Client: My target is a DUF2024 family protein from Pseudomonadaceae, or possibly one domain of it. The site combines helices with neighbouring strands and loops, and the binder is an antibody Fv.

Target: MEVKIFDTHVRTRDGRYLHFDVLVTEELGARAGEFARRWLAGRGIDEADISQGHCSYCHSEIATAEVAEAIRLHGHYILPLEGC

Starting design: VH: QITLKESGPTLVKPTQTLTLTCTFSGFSISTFDMAASWIRQPPGKALEWLASIDWEDDKYYNPSLKSRLTVTKDTSKNQVVLTMTNMDPVDTATYYCARLDYSDSDYWGQGTLVTVSS VL: DIQMTQSPSSLSTSVGDRVTITCRASQDVIKYVAWYQQKPGKAPKLLIYDATNLHSGVASRFSGSGSGTDFTFTISSLQPEDVATYFCQQAYLYPLTFGQGTKLEIK

Predicted complex (target, then binder):
């Protein structure tokens, strides 16, 4: 299974910085920003808390078994990198 | 309070190009994870999604209409613009703009009826 | 394109009755289904998102359930102000697609 990786950077109004990847199949590439927002909302970071955000396609790779399962169950996978 | 308002002509002739503008108030169209969409409803019929434009200026079009549609945004005016070419009487509908949240349309304009008639 | 098939197309029932409307997607949409209420001459109003979540300010008598391809919208006790047309929408893949609607009336 090939996945597209969307590099996501978020700054909150209270000064936090978060860096994470959104992994999706090609057909869900347009939804990557929405999945990022859902994940942030689940962590208590709502639209009003975000001062700056960026989510753009970076590259593709072959999914690991963990990533492939998450995509089968939820349509996406979140890889936390910094501040998470 | 967030409001959306459609503006543009209410009557066009067949083959003409329709341009509709959606003006946002109380919310910036540059906000992270914001997207705007255009949706139409022919009288007495189902809603049909036309196009979306997101906060990174990526654009998405209904494949059946893609050759006729252009969506753009003007962040300085807080506006989203739809252009639809080669209008036909079957395109008579109420045209709505809406804000997408989780790909669901949570705020809608009042809609504008566009009639296409010779 | 994902087709959303909604049932019934119209429904007439009494104040206080339980109302159930169903929607079937032509393929798995996980939980990404929304429900809208539309009154004559007005824009649709979002009621339910992600199949089960009430949108802010929506009355608790409205609820949604389902996953995969089969989704249900329920009004637990019909009120006079609930007379409207109700639409489901899949929010999983572009093009976004809507059910044909269910016209709800009070007899």
């Amino acid at each position: 299974m090939e996945v597209k990786i969307f590099d996501t950077h978020v700054r909150t109004r209270d000064g936090r910085y978060l860096h994470f990847d959104v992994l999706v199949t090609e057909e869900l590439g347009a939804r990557a920003g929405e999945f990022a927002r859902r994940w942030l909302a689940g962590r208590g970071i709502d639209e009003a808390d975000i001062s700056q955000g960026h989510c753009s396609y970076c590259h593709s790779e072959i999914a690991t078994a963990e990533v492939a399962e998450a995509i089968r169950l939820h349509g996406h996978y979140i890889l936390p990198l910094e501040g998470c | 309070q967030i409001t959306l308002k459609e503006s543009g002509p209410t009557l066009v002739k067949p083959t003409q190009t329709l341009t509709l503008t959606c003006t946002f108030s109380g919310f910036s169209i540059s906000t992270f994870d914001m997207a705007a969409s255009w949706i139409r409803q022919p009288p007495g019929k189902a809603l049909e999604w036309l196009a979306s434009i997101d906060w990174e200026d990526d654009k998405y079009y209904n494949p059946s209409l893609k050759s006729r549609l252009t969506v753009t945004k003007d962040t300085s005016k807080n506006q989203v613009v739809l252009t639809m070419t080669n209008m036909d009487p079957v395109d008579t509908a109420t045209y709505y703009c809406a804000r997408l949240d989780y790909s669901d349309s949570d705020y809608w304009g009042q809609g504008t009826l566009v009639t296409v008639s010779s | 394109d994902i087709q959303m098939t909604q049932s019934p197309s119209s429904l007439s029932t009494s104040v206080g009755d339980r109302v159930t409307i169903t929607c079937r997607a032509s393929q798995d949409v996980i939980k990404y289904v929304a429900w809208y209420q539309q009154k004559p001459g007005k824009a649709p109003k979002l009621l339910i998102y992600d199949a089960t979540n009430l949108h802010s300010g929506v009355a608790s008598r409205f609820s949604g359930s389902g996953s995969g391809t089969d989704f249900t919208f329920t009004i637990s006790s019909l009120q006079p102000e609930d007379v409207a047309t109700y639409f489901c929408q899949q929010a999983y893949l572009y093009p976004l697609t809507f059910g044909q609607g269910t016209k709800l009336e009070i007899k």

Consultant: All structures and outcomes here are computed, with no experimental check. H: and L: mark the antibody's heavy and light chains, and unprefixed residues are the target's. Numbering is sequential along each chain and follows no antibody scheme.

Client: What does H:p.Phe32Gln do in CDR-H1?

Consultant: Predicted binding is reduced. H:Phe32 lies against Val10, Ile50, Gly53 and His54, whereas the glutamine variant cannot be placed reliably. A polar amide is probably a poor substitute for a ring on this partly hydrophobic patch.

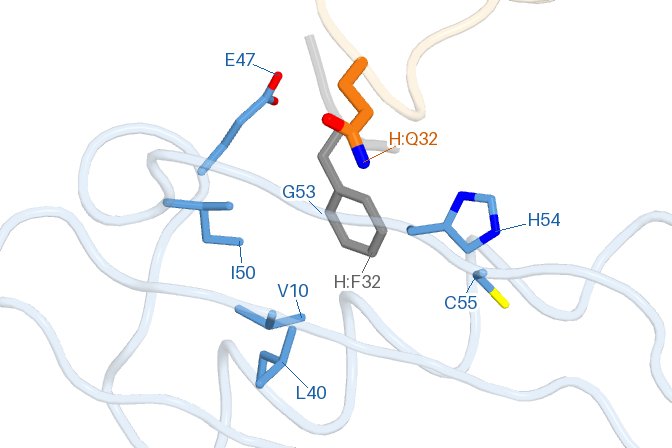
H:p.Phe32Gln, with the old side chain gray, the new one orange, and target residues including Val10, Ile50 and His54 blue. The close-ups each come from a single predicted structure, whose polar contacts are dashed; the description keeps to bonds found in a majority of the models.

Client: And L:p.Tyr92Trp/L:p.Leu93Met in CDR-L3?

Consultant: The pair comes out behind in the prediction. Both original residues touch Leu28, and L:Leu93 also meets Glu27. The new contacts are uncertain. A bulkier ring or longer chain may fit this loop poorly, but neither can be blamed alone.

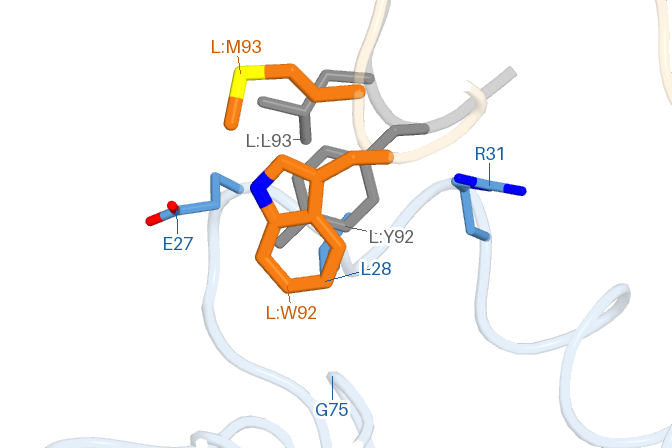
L:p.Tyr92Trp/L:p.Leu93Met beside Glu27, Leu28 and Arg31.

Client: How about H:p.Ser103Tyr/L:p.Tyr94Trp, in CDR-H3 and CDR-L3?

Consultant: That variant is predicted to bind worse. H:Ser103 hydrogen-bonds to Arg31 and Glu34, and L:Tyr94 rests on Ala30. No dependable arrangement emerges afterwards, so lost hydrogen bonds and crowding at either position are only possibilities.

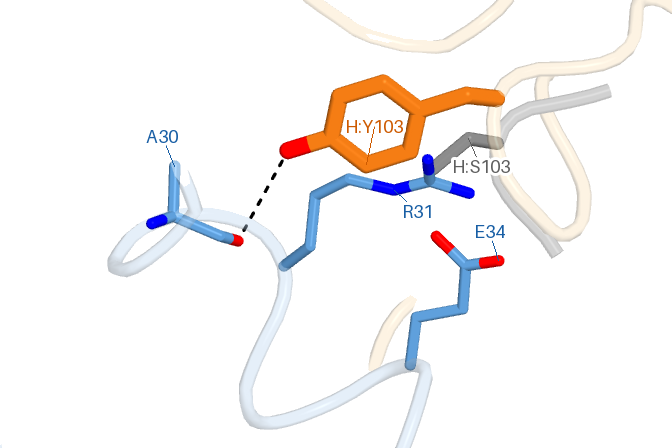
H:p.Ser103Tyr with Ala30, Arg31 and Glu34.

Client: What happens with L:p.Ile30Ser in CDR-L1?

Consultant: Predicted affinity is lower. The isoleucine sits against His74, at the end of a helix. Serine's placement is unclear, but it plausibly offers too little nonpolar surface to replace that contact.

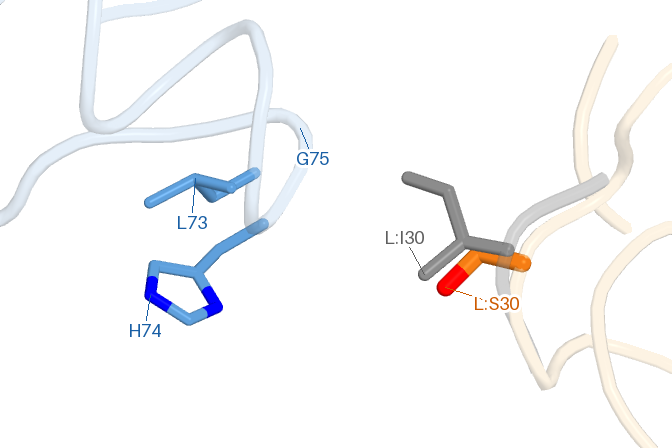
L:p.Ile30Ser near Leu73, His74 and Gly75.

Client: And L:p.Asp50Asn in CDR-L2?

Consultant: It reduces predicted binding. L:Asp50 forms a salt bridge with Arg38. The variant's geometry is unresolved, but asparagine is similar in size and neutral, which suggests that the charge matters.

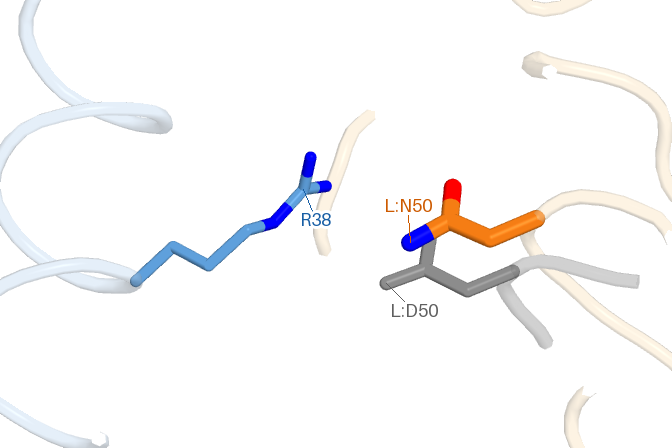
L:p.Asp50Asn with Arg38.

Client: How does L:p.Tyr32Ile fare in CDR-L1?

Consultant: It falls behind in the prediction. The tyrosine leans on Arg38 and hydrogen-bonds to the His74 backbone. Isoleucine has no trustworthy modelled position, and its side chain lacks both the reach and the hydrogen-bonding group, a likely reason for the loss.

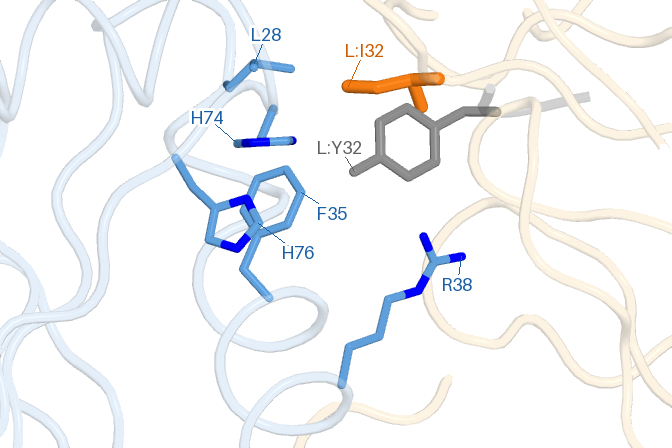
L:p.Tyr32Ile among Phe35, Arg38 and His74.

Client: What about L:p.Tyr92Glu?

Consultant: This is predicted to bind worse. The ring that covers Leu28 gives way to a carboxylate whose contacts cannot be assigned. A charged group is presumably a poor partner for leucine.

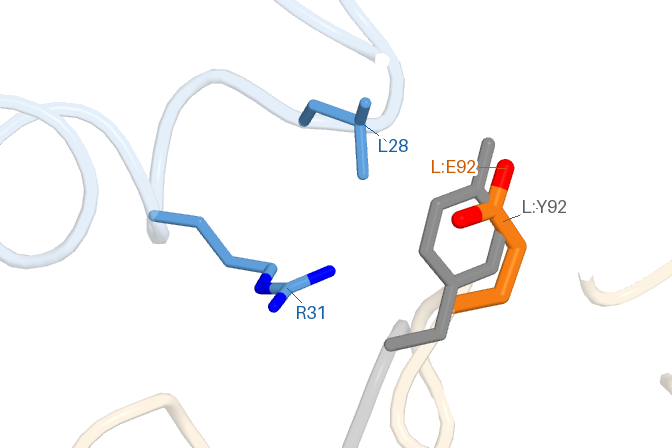
L:p.Tyr92Glu next to Leu28 and Arg31.

Client: And L:p.Tyr94Phe?

Consultant: Predicted binding is essentially unchanged. Either ring rests on Ala30, so the hydroxyl looks dispensable. Changes elsewhere may cancel: H:Trp55 gains contact with Gly33 and a hydrogen bond to the Cys55 backbone, while H:Phe32 loses Val10 and His54, and H:Asp33 loses its hydrogen bond to the Glu34 backbone. The starting design remains the parent sequence, on which the next step builds.

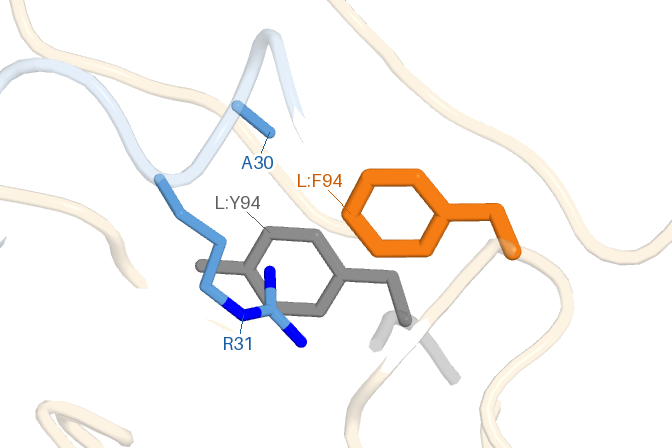
L:p.Tyr94Phe beside Ala30 and Arg31.

Client: What does H:p.Glu56Met do in CDR-H2?

Consultant: It lowers predicted affinity. The glutamate only grazes His54 and Cys55, and the methionine variant has no reliable placement. Such faint contacts don't explain the result.

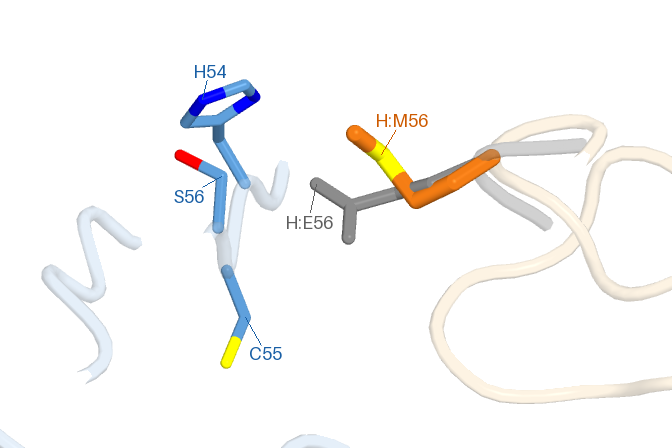
H:p.Glu56Met alongside His54, Cys55 and Ser56.

Client: And H:p.Ala35Thr in CDR-H1?

Consultant: Predicted binding is improved, and this becomes the parent sequence. Neither alanine nor threonine touches the target consistently, so the effect seems indirect. H:Phe32 gains contact with Cys55, although H:Trp55 loses Gly53 and H:Arg99 comes near the similarly charged Arg37. The larger, branched side chain may adjust how the loop sits, but the contacts don't settle that.

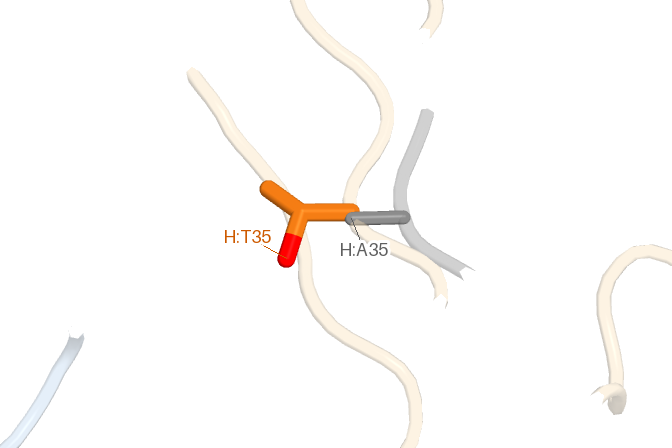
H:p.Ala35Thr, with no target residue close enough to draw.

Client: How about H:p.Ser103Trp/L:p.Leu93Ser?

Consultant: The pair comes out ahead in the prediction, and both replacements join the parent sequence. Going into this step, H:Ser103 no longer has a steady contact, whereas tryptophan spreads over Glu34, Arg37 and Arg38. These charged helix residues have hydrocarbon stems that can support a broad ring. L:Leu93 touches Glu27 and Leu28, but serine only brushes Glu27. Elsewhere, H:Asp104 gains a salt bridge with Arg37, H:Asp33 settles against Glu34, and L:Tyr32 trades Arg38 for Arg31. The tryptophan's packing is a plausible explanation, but neither replacement is tested alone.

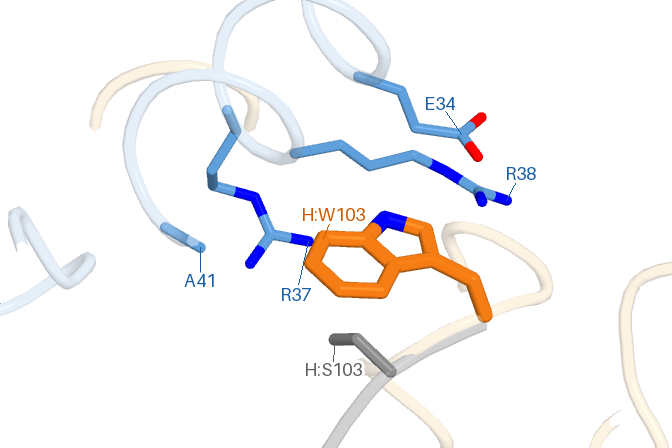
H:p.Ser103Trp with Glu34, Arg37, Arg38 and Ala41.

Client: What happens with L:p.Tyr32Arg?

Consultant: Predicted affinity is far lower. The tyrosine now lies against Arg31 and Phe35, still hydrogen-bonded to the His74 backbone. Arginine's position is uncertain, but it would remove the ring and could put a positive charge beside Arg31. Together with the isoleucine result, this suggests a need for tyrosine's shape and hydrogen bond.

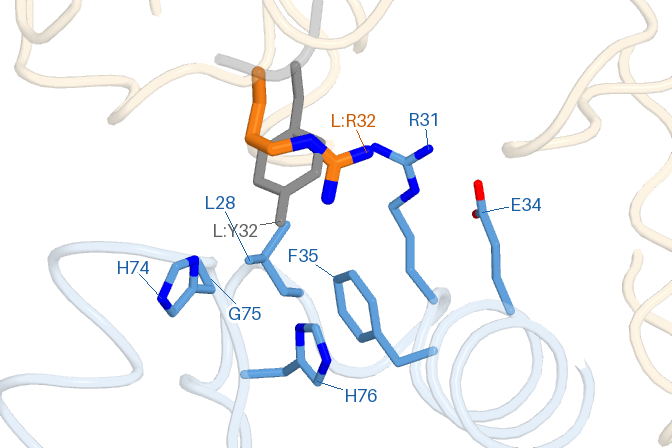
L:p.Tyr32Arg among Arg31, Phe35 and His74.

Client: And L:p.Ile30Glu?

Consultant: It is predicted to bind much worse. The isoleucine now just skims Ile71, Arg72, Leu73 and Gly75, and glutamate makes no lasting contact. L:Asp50 gains a salt bridge with Arg31, while H:Asp33 loses its packing against Glu34. Serine also loses here, so a nonpolar residue may be preferred, but the contacts don't account for so large a drop.

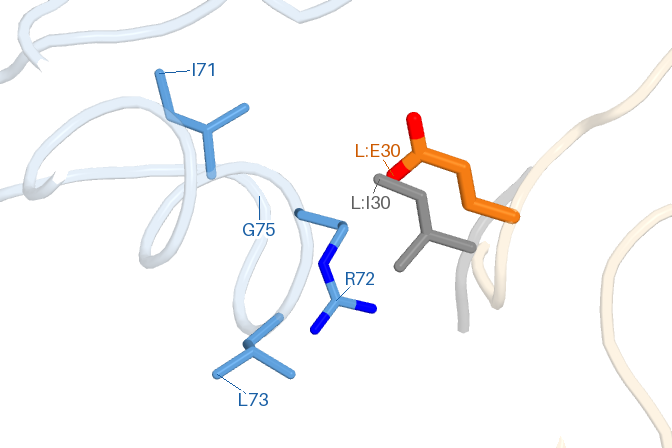
L:p.Ile30Glu near Ile71, Arg72, Leu73 and Gly75.

Client: What about H:p.Asp33Lys in CDR-H1?

Consultant: Predicted binding is reduced. The aspartate sits against Gly33, Glu34 and Arg37, with a hydrogen bond to the Glu34 backbone and a salt bridge to Arg37. Lysine only hydrogen-bonds to Arg37 through its own backbone, and the bridge from H:Asp104 to Arg37 disappears too. A long, positive side chain probably fits badly beside that arginine.

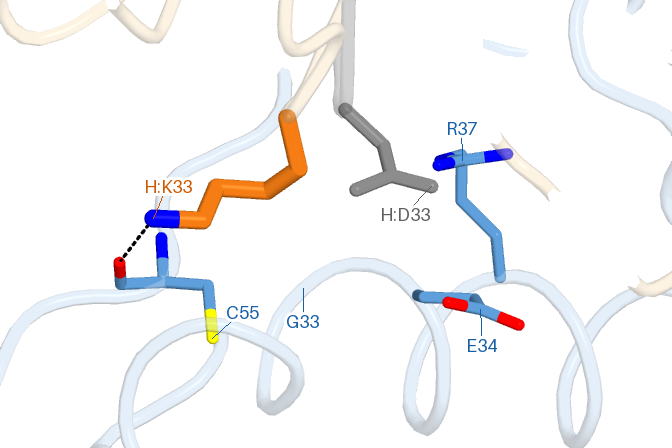
H:p.Asp33Lys with Gly33, Glu34 and Arg37.

Client: And H:p.Thr31Lys, in the same loop?

Consultant: Predicted affinity is about the same, so the parent sequence keeps threonine. H:Thr31 touches Glu47, while lysine gives up that contact and approaches the positive Arg13. Neither change seems costly, perhaps because the flexible chain can turn toward solvent.

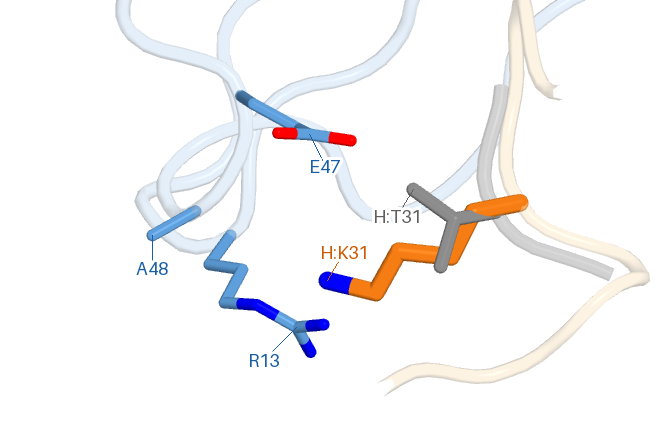
H:p.Thr31Lys near Arg13, Glu47 and Ala48.

Client: What about H:p.Asp33Ala?

Consultant: It is predicted to bind better and becomes the parent sequence. Alanine keeps contact with Gly33 and Arg37 but gives up the salt bridge and the interactions with Glu34. Meanwhile, H:Phe32 picks up Val10 and H:Trp55 picks up Gly33. Since lysine does worse than aspartate and alanine better, a small, neutral residue may let nearby rings settle against the target. The salt bridge may not repay the cost of stripping water from aspartate.

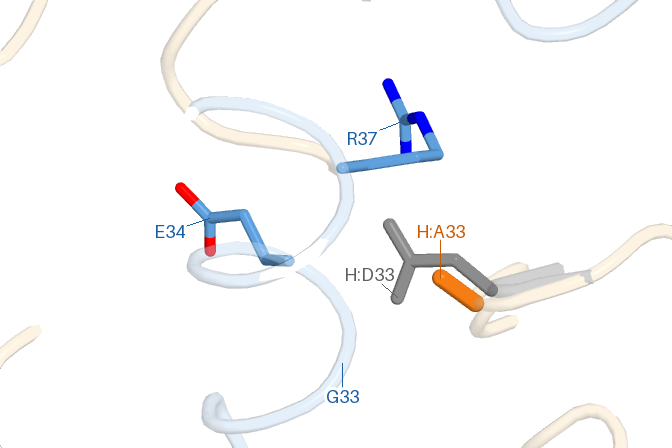
H:p.Asp33Ala beside Gly33, Glu34 and Arg37.

Client: Which design is best overall?

Consultant: The one carrying H:p.Asp33Ala/H:p.Ala35Thr/H:p.Ser103Trp/L:p.Leu93Ser. It comes out far ahead of the start in the prediction, with moderate confidence in its modelled interface.

Its sequence: VH: QITLKESGPTLVKPTQTLTLTCTFSGFSISTFAMTASWIRQPPGKALEWLASIDWEDDKYYNPSLKSRLTVTKDTSKNQVVLTMTNMDPVDTATYYCARLDYWDSDYWGQGTLVTVSS VL: DIQMTQSPSSLSTSVGDRVTITCRASQDVIKYVAWYQQKPGKAPKLLIYDATNLHSGVASRFSGSGSGTDFTFTISSLQPEDVATYFCQQAYSYPLTFGQGTKLEIK

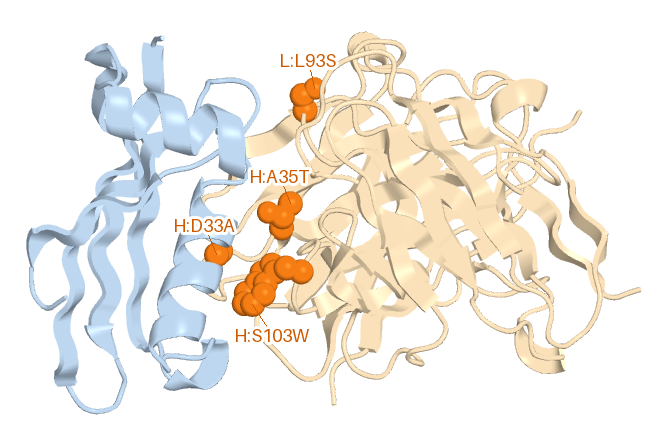
The whole final complex, with the target pale blue, the binder pale orange, and side chains that differ from the start as orange spheres.

Client: So what does this target want from a binder?

Consultant: The predictions favor aromatic rings across the site. H:Phe32 occupies the patch around Val10, Ile50 and His54, L:Tyr32 meets Leu28, Arg31 and Phe35 while hydrogen-bonding to the His74 backbone, and L:Tyr92 covers Glu27 and Leu28. Tyrosine or phenylalanine serves at L:94, against Ala30. Along the helix bearing Arg37, they favor a small, neutral H:Ala33 and a broad H:Trp103, the latter supported only together with L:Ser93. H:Thr35 seems to help indirectly.

They also favor the negative charge of L:Asp50 opposite Arg38. Salt bridges from H:Asp101 to Arg37 and from H:Arg99 to Glu47 are present too, though no step tests them. On this computed evidence, avoid giving up the rings at H:32, L:32 and L:92, putting polar residues at L:30, neutralizing L:Asp50, or introducing lysine at H:33 or methionine at H:56.